Engineer: The target is SepF, a cell division protein, here from the archaeal lineage Candidatus Thermoplasmatota. In many bacteria and archaea, SepF helps tether the division ring to the membrane. The sequence used may be only one domain of the protein.
Target sequence: MAFWRRKRGKYIDLADYEVEEPEVAEAERAVYVVELGDPDQLRKVKELIEREYVVVFDLTPMMENEFGIKKIASELAEAAKDYGGDAAFIDPGRIIMYVPRGMRIRRQRIRLAAE
The binder is a 70-residue helical miniprotein, and it serves as the first template.
Starting binder sequence: MSEIKRILRELLKMSPEEMVEVIEEYIDEVSEEGRQVLEVLLWFLEEHGDSENAMDNLITIINVFIDFFS

Backbone model:
Amino acid sequence: MAFWRRKRGKYIDLADYEVEEPEVAEAERAVYVVELGDPDQLRKVKELIEREYVVVFDLTPMMENEFGIKKIASELAEAAKDYGGDAAFIDPGRIIMYVPRGMRIRRQRIRLAAE
Amino acid sequence: MSEIKRILRELLKMSPEEMVEVIEEYIDEVSEEGRQVLEVLLWFLEEHGDSENAMDNLITIINVFIDFFS
Repeated sequence: MAFWRRKRGKYIDLADYEVEEPEVAEAERAVYVVELGDPDQLRKVKELIEREYVVVFDLTPMMENEFGIKKIASELAEAAKDYGGDAAFIDPGRIIMYVPRGMRIRRQRIRLAAE
Repeated sequence: MSEIKRILRELLKMSPEEMVEVIEEYIDEVSEEGRQVLEVLLWFLEEHGDSENAMDNLITIINVFIDFFS
């Protein structure tokens, strides 16, 4: 069991999402970590997928929900195709990385398309 | 100028403990976009650094970030 203090980058808790849209966000690239507890929460962060962001989806809260994880992975893979980016498991069943248009995720072993 | 890309490439050659030291050294000296990616790396090291294949996953993440600044 780990007892160390958690550090966070840009982190959005979907239960308390209150972030206002910044006035200069439209062309700016950014990286976010998004924690998902169920597949329906993906709808609340759709706007991140539509921008030029790298988004790391942390599925740890729902790691027992195998079907929900597959649904999220399928939806992210489809969105990546629609926007010209890519999506892949970084840690199978726990972390999916989504990259925007023009980027690709090269893994040595596993990709979302193989699910 | 691609100082963040140089740092990221150097991280690929380091142990996780060395990575933390270098990231903390440079995190306030890079651009805001550079700081964001370094913060994600620290997050991964602290939350998933013990996971199976953590090093391979970390390398994948770092390569994505190198492409992000290309």
What does the binding site look like?

Analyst: It is a greasy patch with a charged rim. Target strands supply V31, V33, V54, V56, I90, I95 and M97. Around them sit basic residues such as K10, R29, R94 and R106, plus the acids D58 and D91. The binder covers this with helices 3 and 4. W43 on helix 3 lies over target V33, V56, D58 and I95, while F65 and F68 on helix 4 cover V31 and its neighbours.

Engineer: How far can the answers be trusted?

Analyst: Both the structures and the effects on binding come from computer prediction; nothing here is a laboratory measurement. Each candidate is compared with the template, and its mutations are kept only if it is predicted to be better.

Engineer: Start with L45Y, on helix 3. Does this variant bind the target less well than the template?

Analyst: L45 has no steady contact with the target. The prediction is no, it binds about as well. Y45 finds no steady contact either, which fits a position that matters little to the interface.

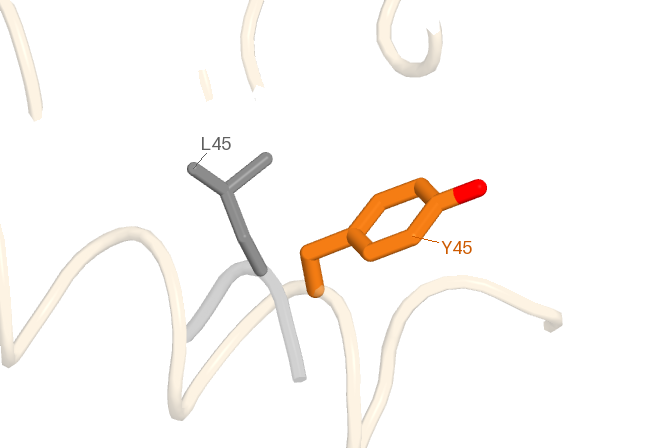
Close-up of L45Y, with the old side chain in gray and the new one in orange; no target residue is close enough to be drawn. In every panel, a dashed line is a polar contact in that particular model; the discussion ignores those that don't recur across predictions.

Engineer: Next is W43M, also on helix 3. Does it make the association less stable?

Analyst: W43 lies against target V33, V56, D58 and I95. Yes, the association is predicted to become less stable. M43 only grazes V56, and nearby F44 and F65 lose their contacts with target I95 and M97. Methionine is probably too small to cover what the broad indole ring covered.

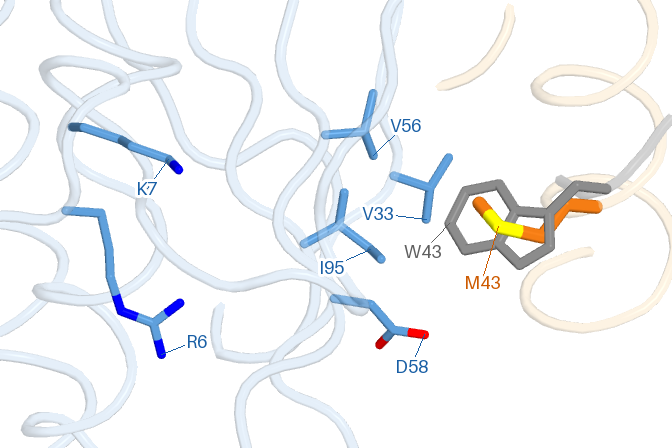
Close-up of W43M, with target residues R6, K7, V33, V56, D58 and I95.

Engineer: Take Q36M, one turn or so before W43. Would you expect it to help the binder engage the target?

Analyst: Q36 rests on target K10, and its side chain hydrogen-bonds to the backbone of V31. Yes, the mutation is predicted to help. M36 gives up both contacts and settles against target A30. A plausible reason is that a nonpolar side chain suits this nonpolar neighbour better than an amide does. The template now carries Q36M.

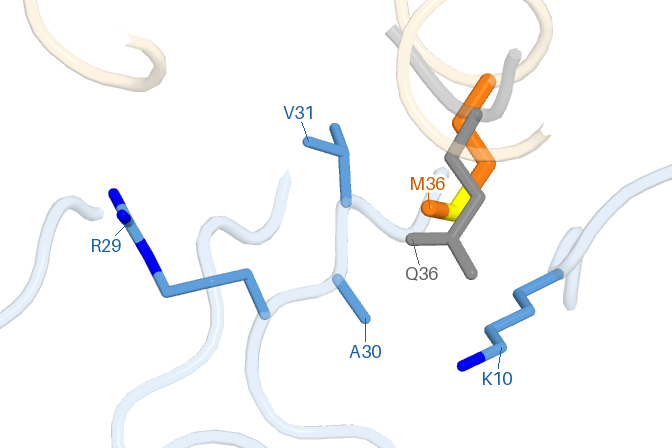
Close-up of Q36M, with target residues K10, R29, A30 and V31.

Engineer: E24K reverses a charge on helix 2. Would that candidate bind better or worse than the template?

Analyst: E24 has no steady target contact. Neither: binding is predicted to be about the same. K24 makes no steady contact either, so even a full charge reversal seems to go unnoticed here.

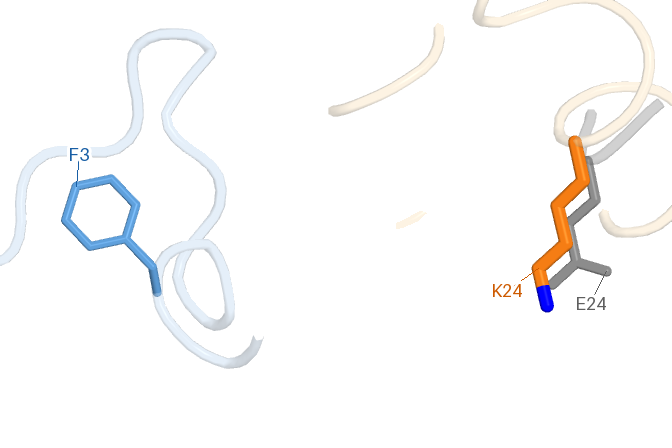
Close-up of E24K, with target residue F3.

Engineer: Now a pair on helix 3, E39D with V40A. Tighter, looser or the same?

Analyst: E39 lies along target R8, and its side chain hydrogen-bonds to the backbone of G9. V40 sits on target V33. The predicted verdict is the same binding. Yet both shorter side chains reach less: D39 only brushes R8, and A40 only brushes V31 and V33. The contacts don't explain why this costs nothing, and the pair can't show whether one mutation offsets the other.

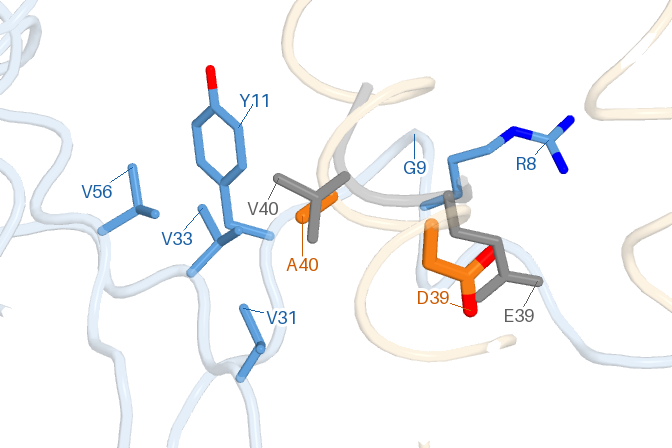
Close-up of V40A and E39D, with target residues R8, G9, Y11, V31, V33 and V56.

Engineer: I59E puts an acid on helix 4. Better binder, worse binder or equivalent?

Analyst: I59 rests on target Q108. The candidate is predicted to be a better binder. E59 stays against Q108, so the contact list hardly changes. A charged side chain may simply be more at home than isoleucine beside a polar glutamine. The template now carries Q36M and I59E.

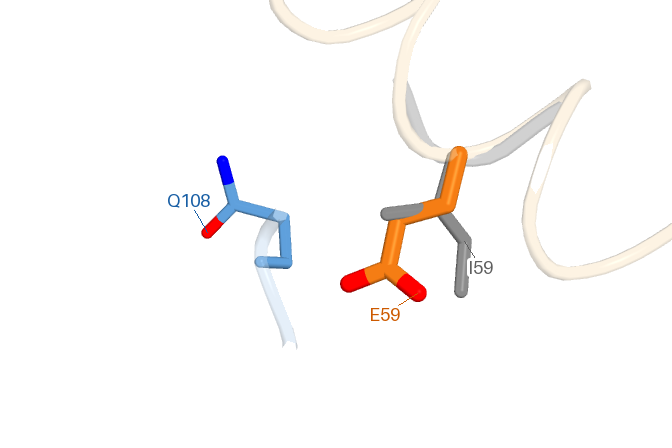
Close-up of I59E, with target residue Q108.

Engineer: Here is another helix 3 pair, E33S with H48F. Does it bind less well than the template?

Analyst: E33 forms a salt bridge with target R29, and H48 lies on target I95. Yes, it is predicted to bind far less well. S33 has no steady contact, while F48 keeps I95 and adds R94. Elsewhere, F68 gains A30 and E59 loses Q108. Losing the salt bridge is a likely part of the cost, but the pair doesn't say how much belongs to each mutation.

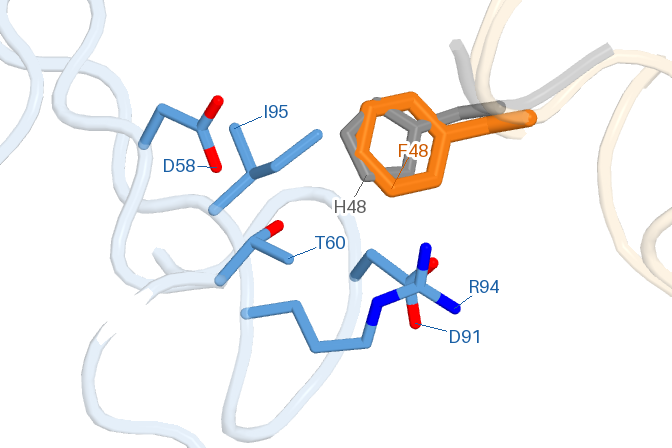
Close-up of H48F, with target residues D58, T60, D91, R94 and I95.

Engineer: V37A trims a side chain on helix 3. Does it make the association less stable?

Analyst: V37 only grazes target V31. Yes, the association is predicted to become less stable. A37 grazes V31 too, but the surroundings shift: M36 trades K10 for V31, E33 loses its salt bridge with R29, and E39 leaves R8. The smaller side chain may let the neighbouring contacts resettle less favourably.

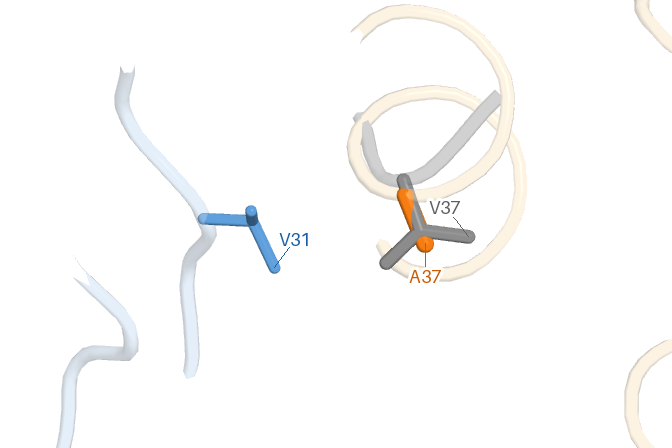
Close-up of V37A, with target residue V31.

Engineer: Now E33S joined with N57K, which sits near the start of helix 4. Should it help engagement?

Analyst: E33 pairs with target R29. N57 rests on target I90, and its side chain hydrogen-bonds to the I90 backbone and to R107. No, the pair is predicted to hinder engagement severely. S33 only skims R29. K57 keeps I90 and gains a salt bridge with D91, but both hydrogen bonds are gone, and E39 also leaves R8. One new charge pair apparently doesn't make up for these losses, though the blame can't be divided.

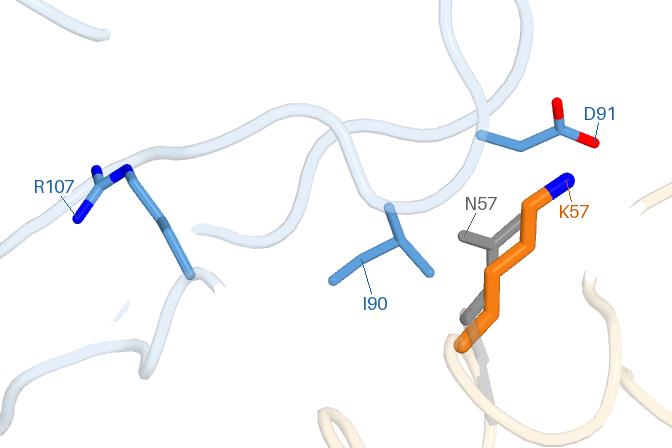
Close-up of N57K, with target residues I90, D91 and R107.

Engineer: What about E33G with D67H, on helices 3 and 4? Better or worse than the template?

Analyst: Both original residues are acids paired with target arginines, E33 with R29 and D67 with R106. The candidate is predicted to be far worse. The model can't place G33 or H67 with confidence, so their new contacts are unknown. Giving up two acidic partners beside a basic rim is a reasonable suspect, again without a split between them.

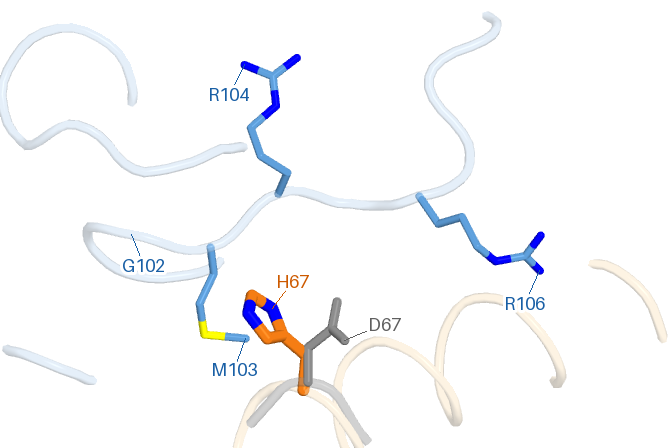
Close-up of D67H, with target residues G102, M103, R104 and R106.

Engineer: Then H48F by itself. Tighter, looser or the same?

Analyst: H48 lies on target I95. The predicted verdict is looser. F48 covers both I95 and R94, and other greasy contacts grow: M36 reaches V31, F44 reaches I90 and V64 reaches V99. In exchange, E33 loses its salt bridge with R29, M36 leaves K10 and E39 leaves R8. The extra nonpolar contact seems not to repay what is lost at the charged rim.

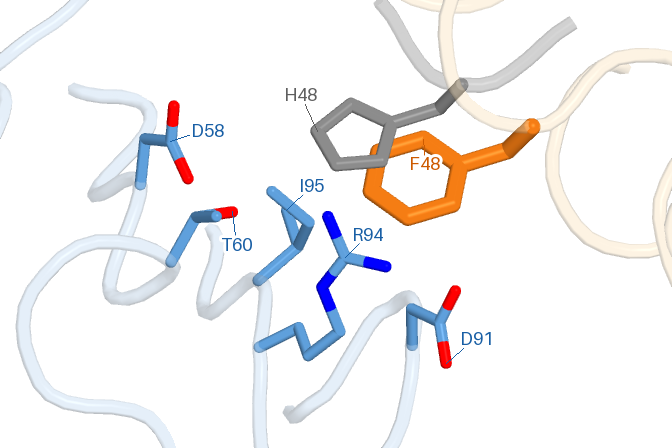
Close-up of H48F, with target residues D58, T60, D91, R94 and I95.

Engineer: F68Y adds a hydroxyl near the end of helix 4. Better, worse or equivalent?

Analyst: F68 covers target R29, V31, V54 and M103, and its backbone hydrogen-bonds to R29. The candidate is predicted to be equivalent. Y68 keeps all of that, and its side chain adds a hydrogen bond to the backbone of A30. The gain may be cancelled by the cost of placing a polar group in a greasy pocket.

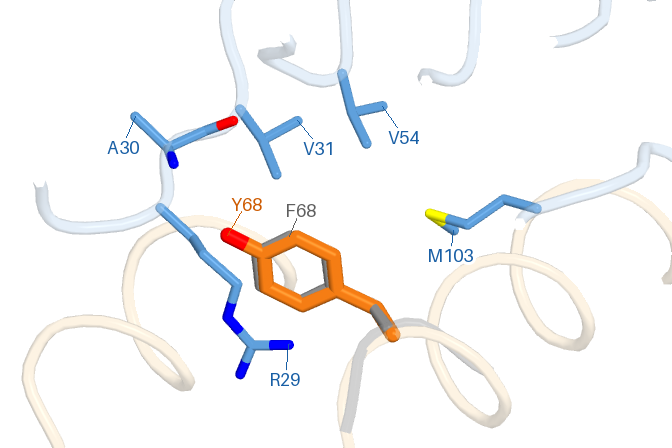
Close-up of F68Y, with target residues R29, A30, V31, V54 and M103.

Engineer: Two helix 4 mutations together, I61F and F68W. Does this variant bind less well than the template?

Analyst: I61 touches target I90 and M97, and F68 has the contacts just described. No, it is predicted to bind better. F61 adds V56, W68 adds A30, and E33 now also lies against R29. E39 and E59 lose R8 and Q108. Larger aromatic rings probably cover more of the nonpolar patch, but the pair doesn't show which one matters more. The template now carries Q36M, I59E, I61F and F68W.

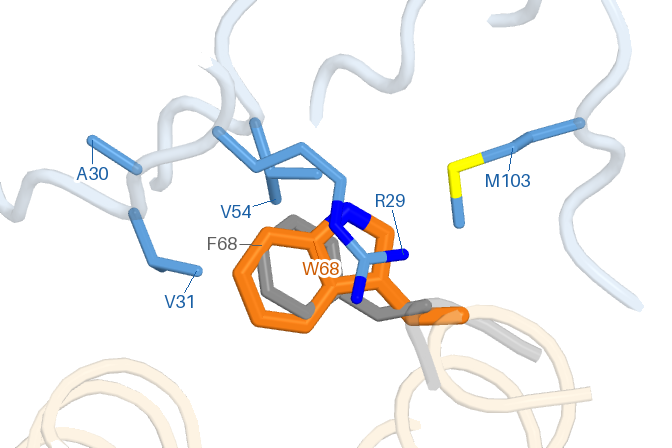
Close-up of F68W, with target residues R29, A30, V31, V54 and M103.

Engineer: On that template, E33S with F69L. Does the association become less stable?

Analyst: E33 both lies against target R29 and forms a salt bridge with it, while F69 grazes the same arginine. Yes, the association is predicted to become less stable. Neither S33 nor L69 keeps a steady contact. Uncharged serine can't replace the salt bridge, though F69L may also contribute.

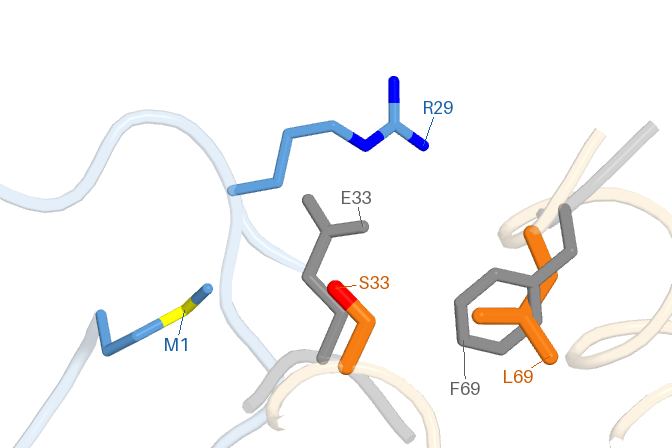
Close-up of E33S and F69L, with target residues M1 and R29.

Engineer: S51R, in the loop before helix 4, comes with F65Y. Would you expect the pair to help?

Analyst: S51 lightly touches target D91 and R94, and F65 covers V31 and M97. No, it is predicted to hinder engagement severely. R51 forms a salt bridge with D91 but brings its positive charge close to R94. Y65 keeps both of its contacts, N57 gains D91, and W68 loses V54. Repulsion from R94 may contribute, but the two mutations can't be separated.

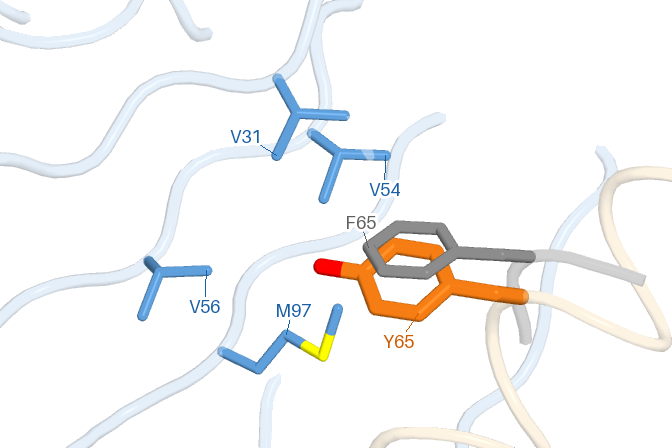
Close-up of F65Y, with target residues V31, V54, V56 and M97.

Engineer: H48F returns, this time with W68Y. Better or worse than the template?

Analyst: H48 sits on target I95. W68 covers R29, A30, V31, V54 and M103, with its backbone bonded to R29. The candidate is predicted to be far worse. F48 moves from I95 to R94. Y68 keeps the backbone bond, R29, V54 and M103, but loses A30 and V31. A new hydrogen bond from binder T60 to Q108 doesn't rescue it. Reduced nonpolar coverage is the likely theme, with the shares unknown.

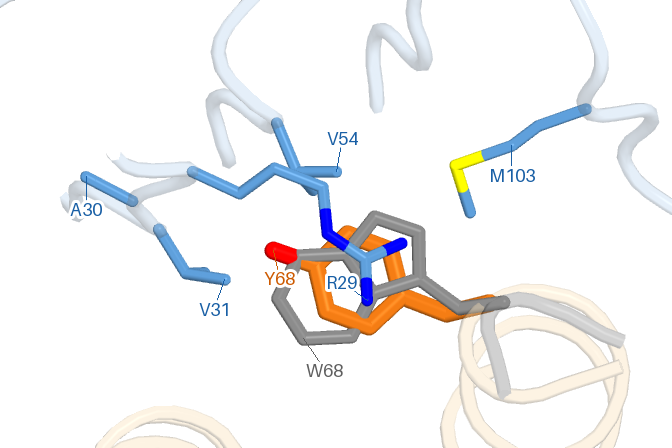
Close-up of W68Y, with target residues R29, A30, V31, V54 and M103.

Engineer: And W68Y alone: tighter, looser or the same?

Analyst: The starting contacts of W68 are the same as before. The predicted verdict is much looser. Y68 keeps its backbone bond to R29 and its contact with R29, V31, V54 and M103, and its side chain hydrogen-bonds to the backbone of A30. It no longer lies against A30, though, and E33 no longer lies against R29. The smaller ring probably fills the pocket less well, and the added hydrogen bond doesn't compensate.

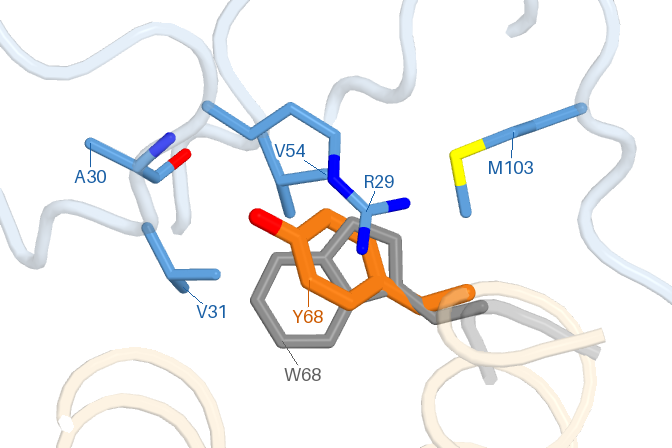
Close-up of W68Y, with target residues R29, A30, V31, V54 and M103.

Engineer: S51E gives the loop a negative charge. Better binder, worse or equivalent?

Analyst: S51 only skims target D91 and R94. The candidate is predicted to be a far worse binder. E51 ends up close to D91, and two like charges there probably repel each other.

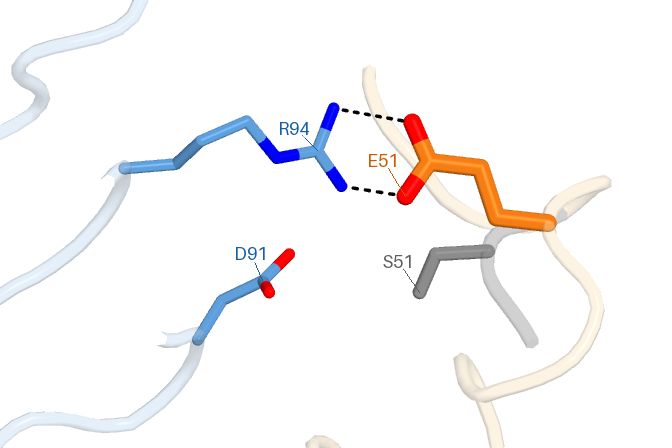
Close-up of S51E, with target residues D91 and R94.

Engineer: E47K, on helix 3. Does it bind less well than the template?

Analyst: E47 has no steady target contact. Yes, it is predicted to bind less well, even though K47 forms salt bridges with target E35 and D58. The contacts don't explain this result.

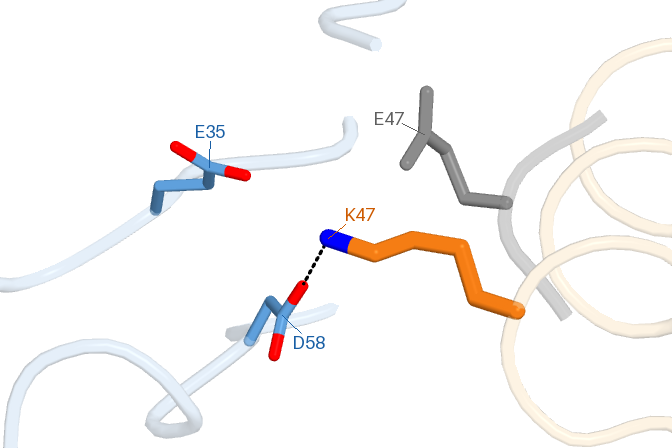
Close-up of E47K, with target residues E35 and D58.

Engineer: Which design stands at the end?

Analyst: The one with Q36M, I59E, I61F and F68W. It is predicted to bind far better than the starting design, and the model is confident in its interface.
Final binder sequence: MSEIKRILRELLKMSPEEMVEVIEEYIDEVSEEGRMVLEVLLWFLEEHGDSENAMDNLETFINVFIDWFS

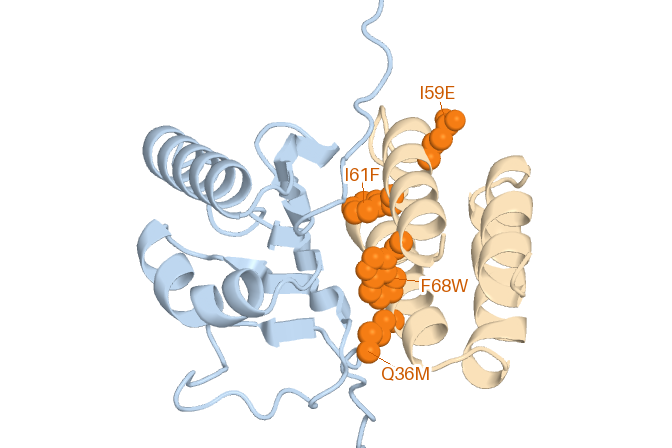
The whole final complex, with the target in pale blue, the binder in pale orange, and the side chains that differ from the start as orange spheres.

Engineer: So what does this target want from a binder?

Analyst: Above all, the predictions favor broad, nonpolar side chains over the valine, isoleucine and methionine patch. W43 should stay large, since methionine there is predicted to be worse. At position 68, tryptophan is favored over tyrosine on the final template, while phenylalanine and tyrosine were level on an earlier one. Phenylalanine at 61 arrived only alongside F68W, so its own value is unproven. Methionine suits 36, beside A30, and valine is favored over alanine at 37.

Engineer: And around the rim?

Analyst: There, charge and fit count for more than grease. Keeping an acid at 33, facing R29, looks wise: every candidate that lost it is predicted to be worse, though always with a second mutation present. The same caution applies to D67, facing R106, and to N57 with its hydrogen bonds. Glutamate suits 59, beside Q108. Histidine is favored over phenylalanine at 48, even though phenylalanine can touch more of the target.

Engineer: What should be avoided?

Analyst: Charge at loop position 51, between D91 and R94, is best avoided. Glutamate is predicted to do badly there alone, and arginine did badly in a pair. Lysine at 47 is also disfavored, despite its apparent salt bridges, so a new contact is no guarantee of a gain. Positions 24 and 45 tolerated the one change tried at each, which makes them poor places to look for affinity.